Antibody Fv variants against ribosomal protein bS6

The target was small ribosomal subunit protein bS6 from Chloroflexota, with the sequence: MRQYELILILQPDLDEETRSGVIERVNTMIIESGGEIIKTDIWGTRQLAYEIQDFREGFYIYMEVSLSPASSTDFSQNLRYIEPIIRYMLIKED

The starting Fv, with heavy (H:) and light (L:) chains each numbered sequentially, was: VH: EVQLVQSGAEVKKPGESLKISCKGSGYTFANYYVGWVRQMPGKGLEWMGMILEEVALIYYSEKFKVQVTISADKSISTAYLQWSSLKASDTAMYYCARVKNLSVLALLYWGQGTLVTVSS VL: DIVMTQTPLSLSVTPGQPASISCRSSQSLVNDTGYNKLHWYLQKPGQSPQLLIYEASNRASGVPDRFSGSGSGTDFTLKISRVEAEDVGVYYCMQSKEIPFTFGQGTKVEIK

Computed backbone of the complex, before any changes:
């Protein structure tokens, strides 16, 4: 198991119910892969440095998670299927 | 080996535009903040802002927010600092620096600096 | 903005003697997980800054063990147990607790 930092960018105009559902889905994916959520920090809506999928803003969520290196690739790929997520970044912590 | 190589010294007149560069190598450029630090002649260090290219995340010190534009191009692993209209007070050494990692935001790797001189 | 205050601003040291530099912040630098977001840098004459200490007390790779950092909250100290000629330069503290990151004014260390 290794520590990772995860940044999620969601579409900016989602209601709170939809955003909470996305967070819960991501948490479930982490736990079902044998991982652990260490920290979740809601950074909120921010201007993007460049447009992503025609959005000029995004809703940012920062997480610290524990995943096996073997499962991190599948987890990362599965994030692509969560429509409200317009971008993500998963970085192994040294 | 992680390296940051900056563009060369610039001599400019007030009102001119300028874009200086910082090219990173030895790491996945888009996954780390690259920040800019100003040092006026004989003065201390001032943090200007930073960019995390992969997730389009950018922060500015309020002092510099309207004076400069920070950008990056991950296809060539390069960060930029840009002025639309230079002033004599912009005369300084400018450093780029990469953070250690996202949880420890200490500036670990530094470029060699770009001296910008703005005079009539 | 968090104001970082260093003392002294200038220090003249006999080779082989200890040196101590203080950094004080206007607000606590402890984050939600208990880490002090305070870092120390050295800028040798004519060179780029280099990281010495991160998160108050952790020595960066390649930094000699004569350098040590301590402190918590708002008061931090960098110590050099025996100053060598190569330690000459300006020392800066920097906080990364909140945007914008801010540096202290610098402490110039010279050899007598």

The structures and binding outcomes described here were all predicted by computation, and none was measured.

The first mutant changed H: leucine 52 to phenylalanine in CDR-H2, where the leucine lay against target Met89. Predicted binding was about the same as for the starting design, which remained the parent. The phenylalanine touched target Ile7 instead of Met89, so one hydrophobic contact appeared to have been traded for another of similar value.

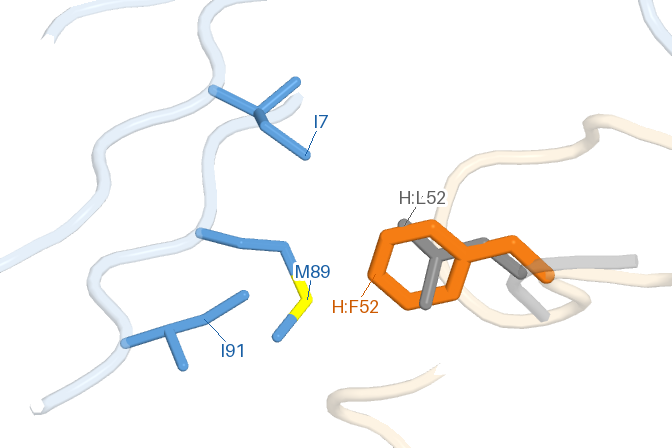
H: leucine 52 to phenylalanine, with the old side chain in gray, the new one in orange and target Ile7, Met89 and Ile91 in blue. The close-ups each come from a single predicted structure, whose polar contacts are dashed; the text goes by what most predictions agree on, which may be fewer bonds.

Further along CDR-H2, the next edit was H: alanine 56 to threonine. The alanine sat against Leu48, Ala49 and Tyr50 in a target loop, and its backbone formed hydrogen bonds with the backbone of target Ala49 and with target Tyr60. Predicted affinity decreased sharply, and the edit was dropped. The mutant could not be placed reliably on the target, so its contacts were unknown. Threonine branches at the beta carbon, right beside the main chain, and may have crowded the close approach that backbone pairing requires.

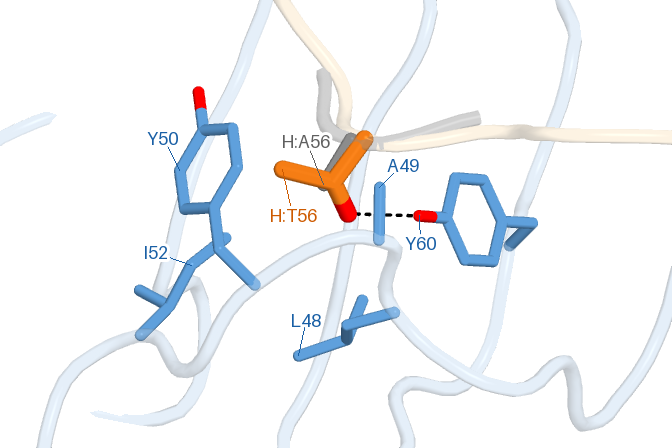
H: alanine 56 to threonine, shown with target Leu48, Ala49, Tyr50, Ile52 and Tyr60.

Changing H: alanine 56 to leucine replaced the same methyl group, beside target Leu48, Ala49 and Tyr50, with a longer hydrophobic side chain. Predicted binding was weaker than for the parent, which was retained. The leucine kept those contacts and the backbone pairing with Ala49, and it also reached target Ile52. However, its backbone hydrogen bond to target Tyr60 was lost, as were those from H:Glu53 and H:Glu54 to target Tyr50. The added bulk probably shifted CDR-H2, at a cost that the extra hydrophobic contact did not repay.

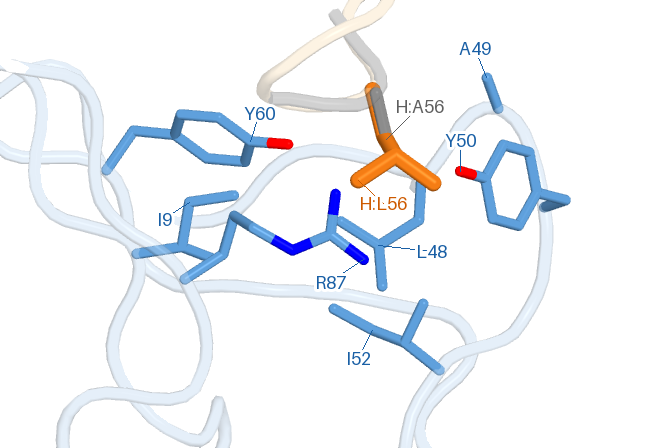
H: alanine 56 to leucine, among target residues including Leu48, Ala49, Tyr50, Ile52 and Tyr60.

The neighboring position was tested with H: valine 55 to serine. The valine rested on Ile7, Ile9 and Met89, a hydrophobic patch on the target's strands, while its backbone hydrogen-bonded to target Tyr60. This mutant had much weaker predicted binding and was set aside. No dependable model of its complex emerged. Judging from the parent, a small polar serine would have covered the patch poorly, which suggested that the valine served as a hydrophobic anchor.

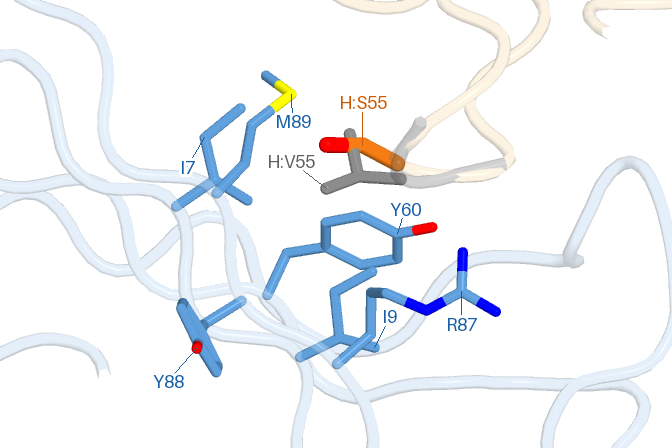
H: valine 55 to serine, with target residues including Ile7, Ile9, Tyr60 and Met89.

Another mutant carried H: alanine 56 to isoleucine, again at the residue that paired with the backbone of target Ala49 and touched Leu48 and Tyr50 on either side. A large decrease in predicted affinity followed, so alanine stayed. The modelled binding position was too uncertain for contacts to be assigned. Isoleucine is the same size as leucine but shares the beta branch of threonine, which suggested that bulk next to the backbone was especially hard to accommodate here.

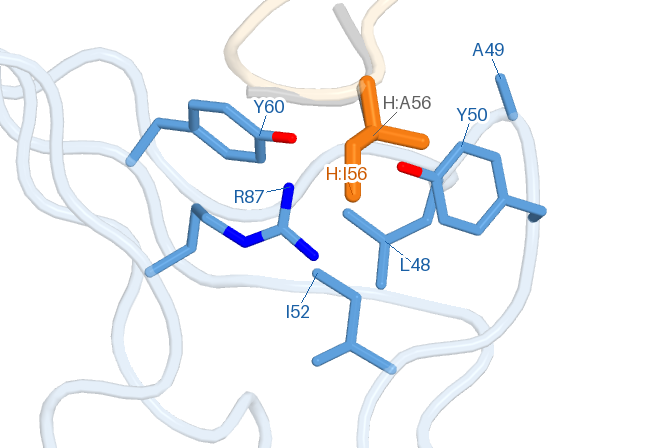
H: alanine 56 to isoleucine, beside target Leu48, Ala49, Tyr50, Ile52, Tyr60 and Arg87.

In CDR-H3, H: leucine 102 to lysine altered a residue that touched target Glu5 and hydrogen-bonded to it through the backbone. Predicted affinity was essentially unchanged, and the parent kept leucine. The lysine contacted target Glu5 and Met89 and formed a salt bridge with Glu5 in place of the backbone hydrogen bond. Elsewhere, the backbone of H:Ile58 gained a hydrogen bond to target Arg46. These gains may have been offset by the lost bond and by the cost of drawing a charged group partly out of water.

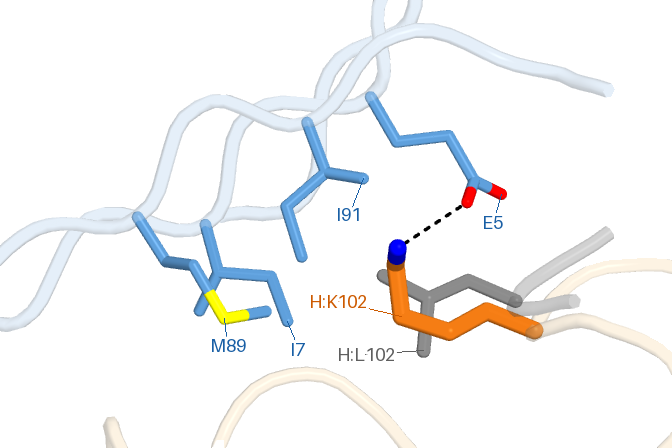
H: leucine 102 to lysine, shown with target Glu5, Ile7, Met89 and Ile91.

The edit H: glutamate 54 to tyrosine fell in CDR-H2, where the glutamate lay against target Met89 and made backbone hydrogen bonds to target Tyr50 and Arg87. It made no appreciable difference to predicted binding and was not carried forward. The tyrosine preserved all of these interactions and also leaned on Arg87, while L:Asp32 came into contact with target Lys39. Because the hydrogen bonds at this position came from the main chain, the identity of the side chain probably mattered little.

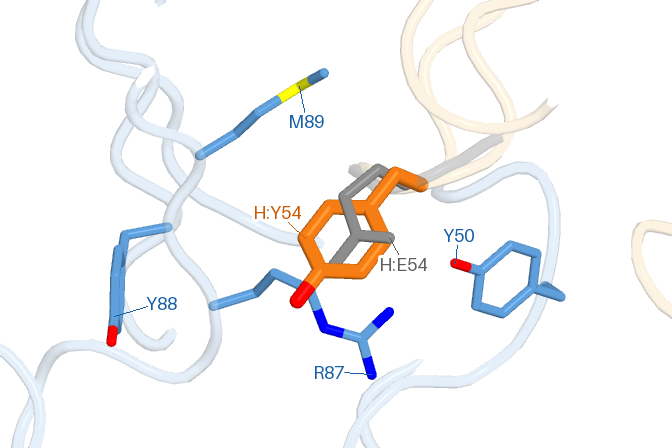
H: glutamate 54 to tyrosine, with target Tyr50, Arg87, Tyr88 and Met89.

Next came H: serine 103 to arginine in CDR-H3. The serine's only link to the target was a backbone hydrogen bond to Glu5. Predicted affinity increased, and this mutant became the parent. The arginine retained that bond, lay against target Glu64 and formed a salt bridge with target Glu93. A long, positively charged side chain likely suited this acidic part of the target because it could reach a carboxylate beyond the range of serine without giving up the backbone interaction.

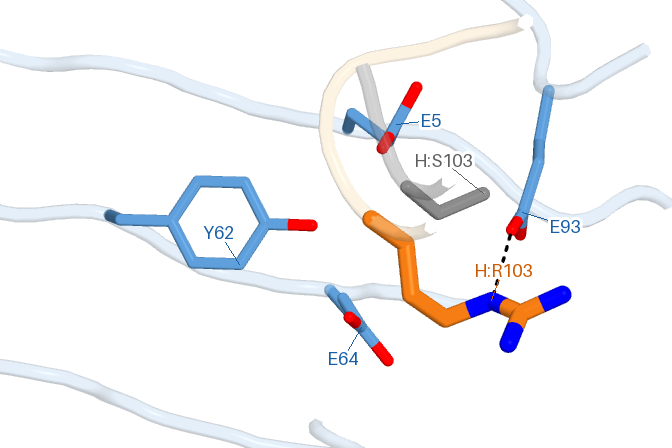
H: serine 103 to arginine, shown with target Glu5, Tyr62, Glu64 and Glu93.

On the parent carrying H:Arg103, the following edit was H: alanine 56 to arginine. Here too the alanine touched target Leu48, Ala49 and Tyr50 and paired with the Ala49 backbone. Binding was predicted to be far weaker, and the edit was discarded. The arginine kept these interactions, reached target Ile52 and hydrogen-bonded to the backbone of target Glu51, but its charge lay close to that of target Arg87. H:Glu53 and H:Glu54 lost their backbone hydrogen bonds to target Tyr50, although H:Glu53 made a different hydrogen bond to it and H:Leu57 gained contact with target Arg46. Charge repulsion probably compounded the kind of loop displacement inferred for leucine.

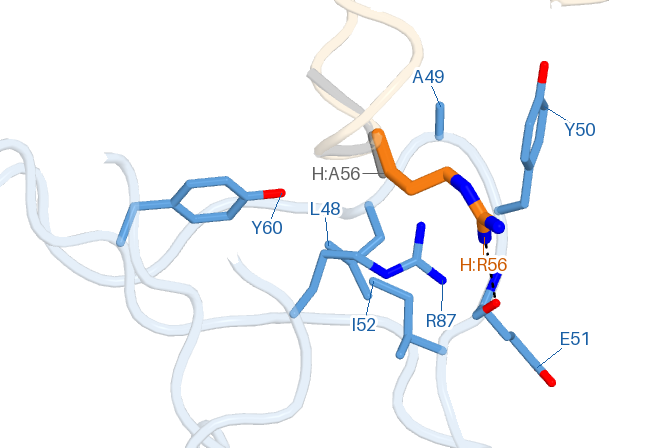
H: alanine 56 to arginine, among target residues including Ala49, Tyr50, Glu51, Ile52 and Arg87.

In CDR-H1, H: asparagine 31 to valine replaced a polar residue resting on target Met89 and Ile91. Predicted binding stayed level with that of the parent, and the asparagine was retained. The valine touched the same target residues. A nonpolar side chain might seem the better partner for them, and the contacts did not explain why it brought no benefit.

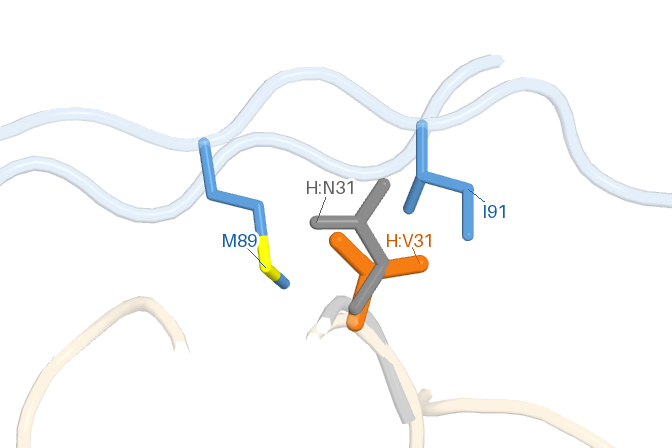
H: asparagine 31 to valine, beside target Met89 and Ile91.

The mutant with H: isoleucine 58 to tyrosine altered a CDR-H2 residue whose sole contact was target Ala49. Little changed in predicted affinity, so the parent stood. The tyrosine spread across target Gln47, Leu48 and Ala49. In addition, the backbone of H:Ala56 gained a hydrogen bond to target Tyr60 that this parent lacked, and H:Arg103 settled against target Glu93. The broader contact may have been too superficial to add much.

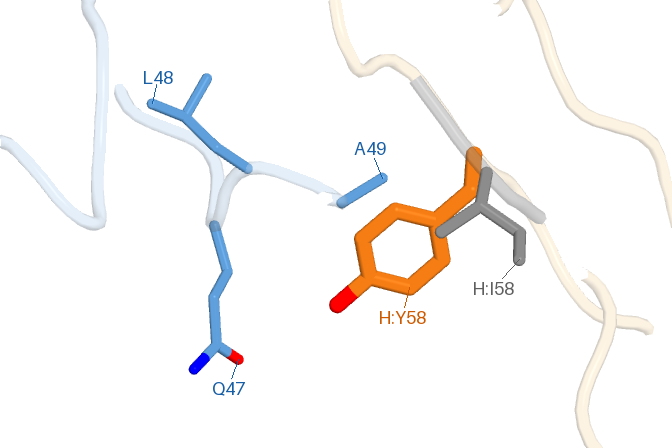
H: isoleucine 58 to tyrosine, with target Gln47, Leu48 and Ala49.

On the light chain, L: threonine 33 to aspartate changed a CDR-L1 residue that lay against target Lys39. Predicted binding was stronger, and the edit joined H:Arg103 in the parent. The new aspartate formed a salt bridge with Lys39, while the adjacent L:Asp32 gave up its own salt bridge to that lysine and no longer sat near target Asp41. The benefit therefore seemed to come from relocating the charge pair, which kept Lys39 engaged while easing repulsion between two acidic side chains.

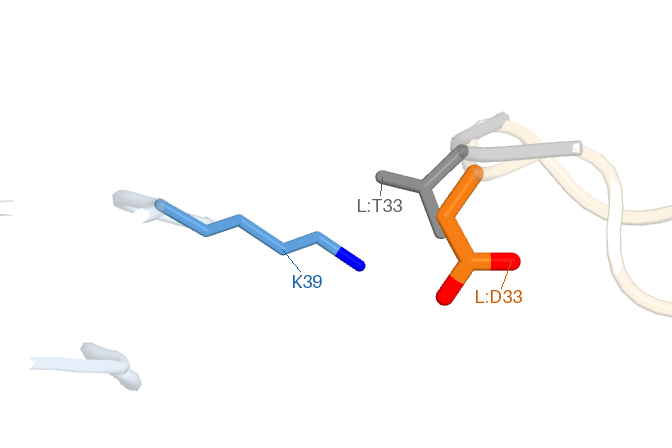
L: threonine 33 to aspartate, shown with target Lys39.

Against this parent, H: isoleucine 58 to glutamine put a polar side chain where the isoleucine touched target Ala49. Predicted affinity neither increased nor decreased appreciably, and the edit was not adopted. The glutamine made the same contact, suggesting that the position did not depend on a strongly hydrophobic residue.

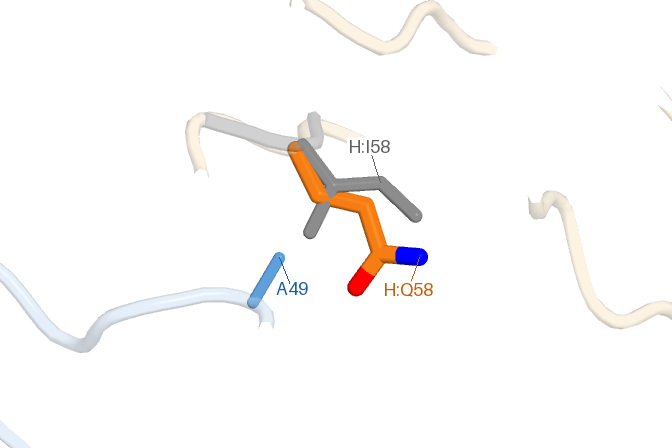
H: isoleucine 58 to glutamine, beside target Ala49.

Back in CDR-H3, a further mutant changed H: leucine 102 to isoleucine. In the current parent, the leucine touched target Glu5, Ile7 and Tyr62 and made its backbone hydrogen bond to Glu5. The result was an increase in predicted affinity, and the mutant became the new parent. The isoleucine preserved every one of these interactions and added contact with target Trp43. Its different branching probably fitted the hydrophobic and aromatic surface more closely and, unlike lysine in an earlier parent, it left the backbone bond intact.

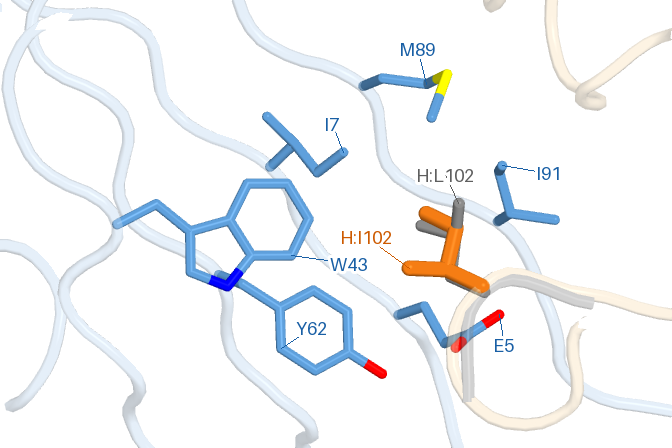
H: leucine 102 to isoleucine, with target residues including Glu5, Ile7, Trp43 and Tyr62.

With H: isoleucine 58 to phenylalanine, an aromatic ring replaced the side chain that touched target Ala49. Predicted binding was comparable to that of the parent, which kept isoleucine. Like tyrosine, the phenylalanine covered target Gln47, Leu48 and Ala49, and elsewhere H:Arg103 picked up a contact with target Glu64 that was absent in this parent. The similar outcomes for aliphatic, aromatic and polar residues implied that this side chain contributed little.

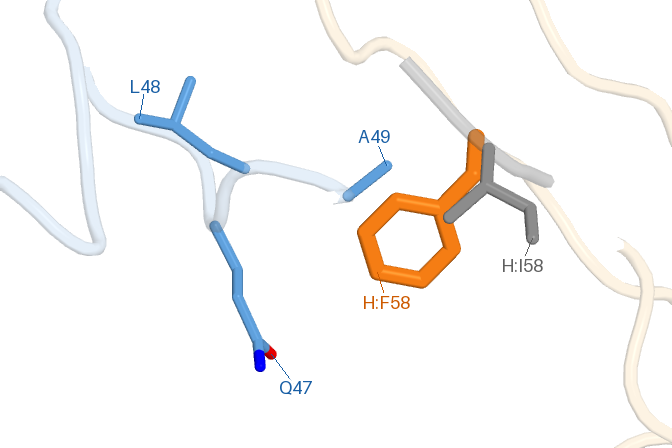
H: isoleucine 58 to phenylalanine, shown with target Gln47, Leu48 and Ala49.

The best design overall combined H: serine 103 to arginine, L: threonine 33 to aspartate and H: leucine 102 to isoleucine. Its predicted binding was much stronger than that of the starting design, and its interface was modelled with confidence.

Its sequence was: VH: EVQLVQSGAEVKKPGESLKISCKGSGYTFANYYVGWVRQMPGKGLEWMGMILEEVALIYYSEKFKVQVTISADKSISTAYLQWSSLKASDTAMYYCARVKNIRVLALLYWGQGTLVTVSS VL: DIVMTQTPLSLSVTPGQPASISCRSSQSLVNDDGYNKLHWYLQKPGQSPQLLIYEASNRASGVPDRFSGSGSGTDFTLKISRVEAEDVGVYYCMQSKEIPFTFGQGTKVEIK

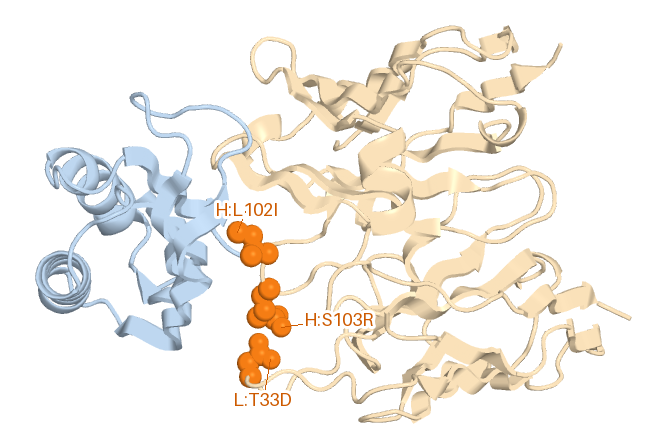
The whole final complex, with the target in pale blue, the binder in pale orange and the side chains that differ from the start as orange spheres.

Taken together, the predictions favored a binder that covered the hydrophobic face of the target's strands and paired closely with the backbone of the adjoining loop. CDR-H2 appeared to carry much of this interface, with nonpolar H:Val55 on target Ile7, Ile9 and Met89, small H:Ala56 against target Ala49, and the backbones of H:Glu53 and H:Glu54 bonded to target Tyr50. In CDR-H3, beta-branched H:Ile102 extended the hydrophobic coverage to target Trp43. Around this core, the models preferred well-placed complementary charges, namely a long basic side chain at H:103 for target Glu93 and an acidic one at L:33 for target Lys39.

Positions H:31, H:52, H:54 and H:58 tolerated the replacements tried, but even added contacts there did not increase predicted affinity. The changes to avoid, according to the predictions, were a small polar residue in place of H:Val55 and enlargement of H:Ala56, above all with a beta-branched side chain or with one that brought positive charge near target Arg87.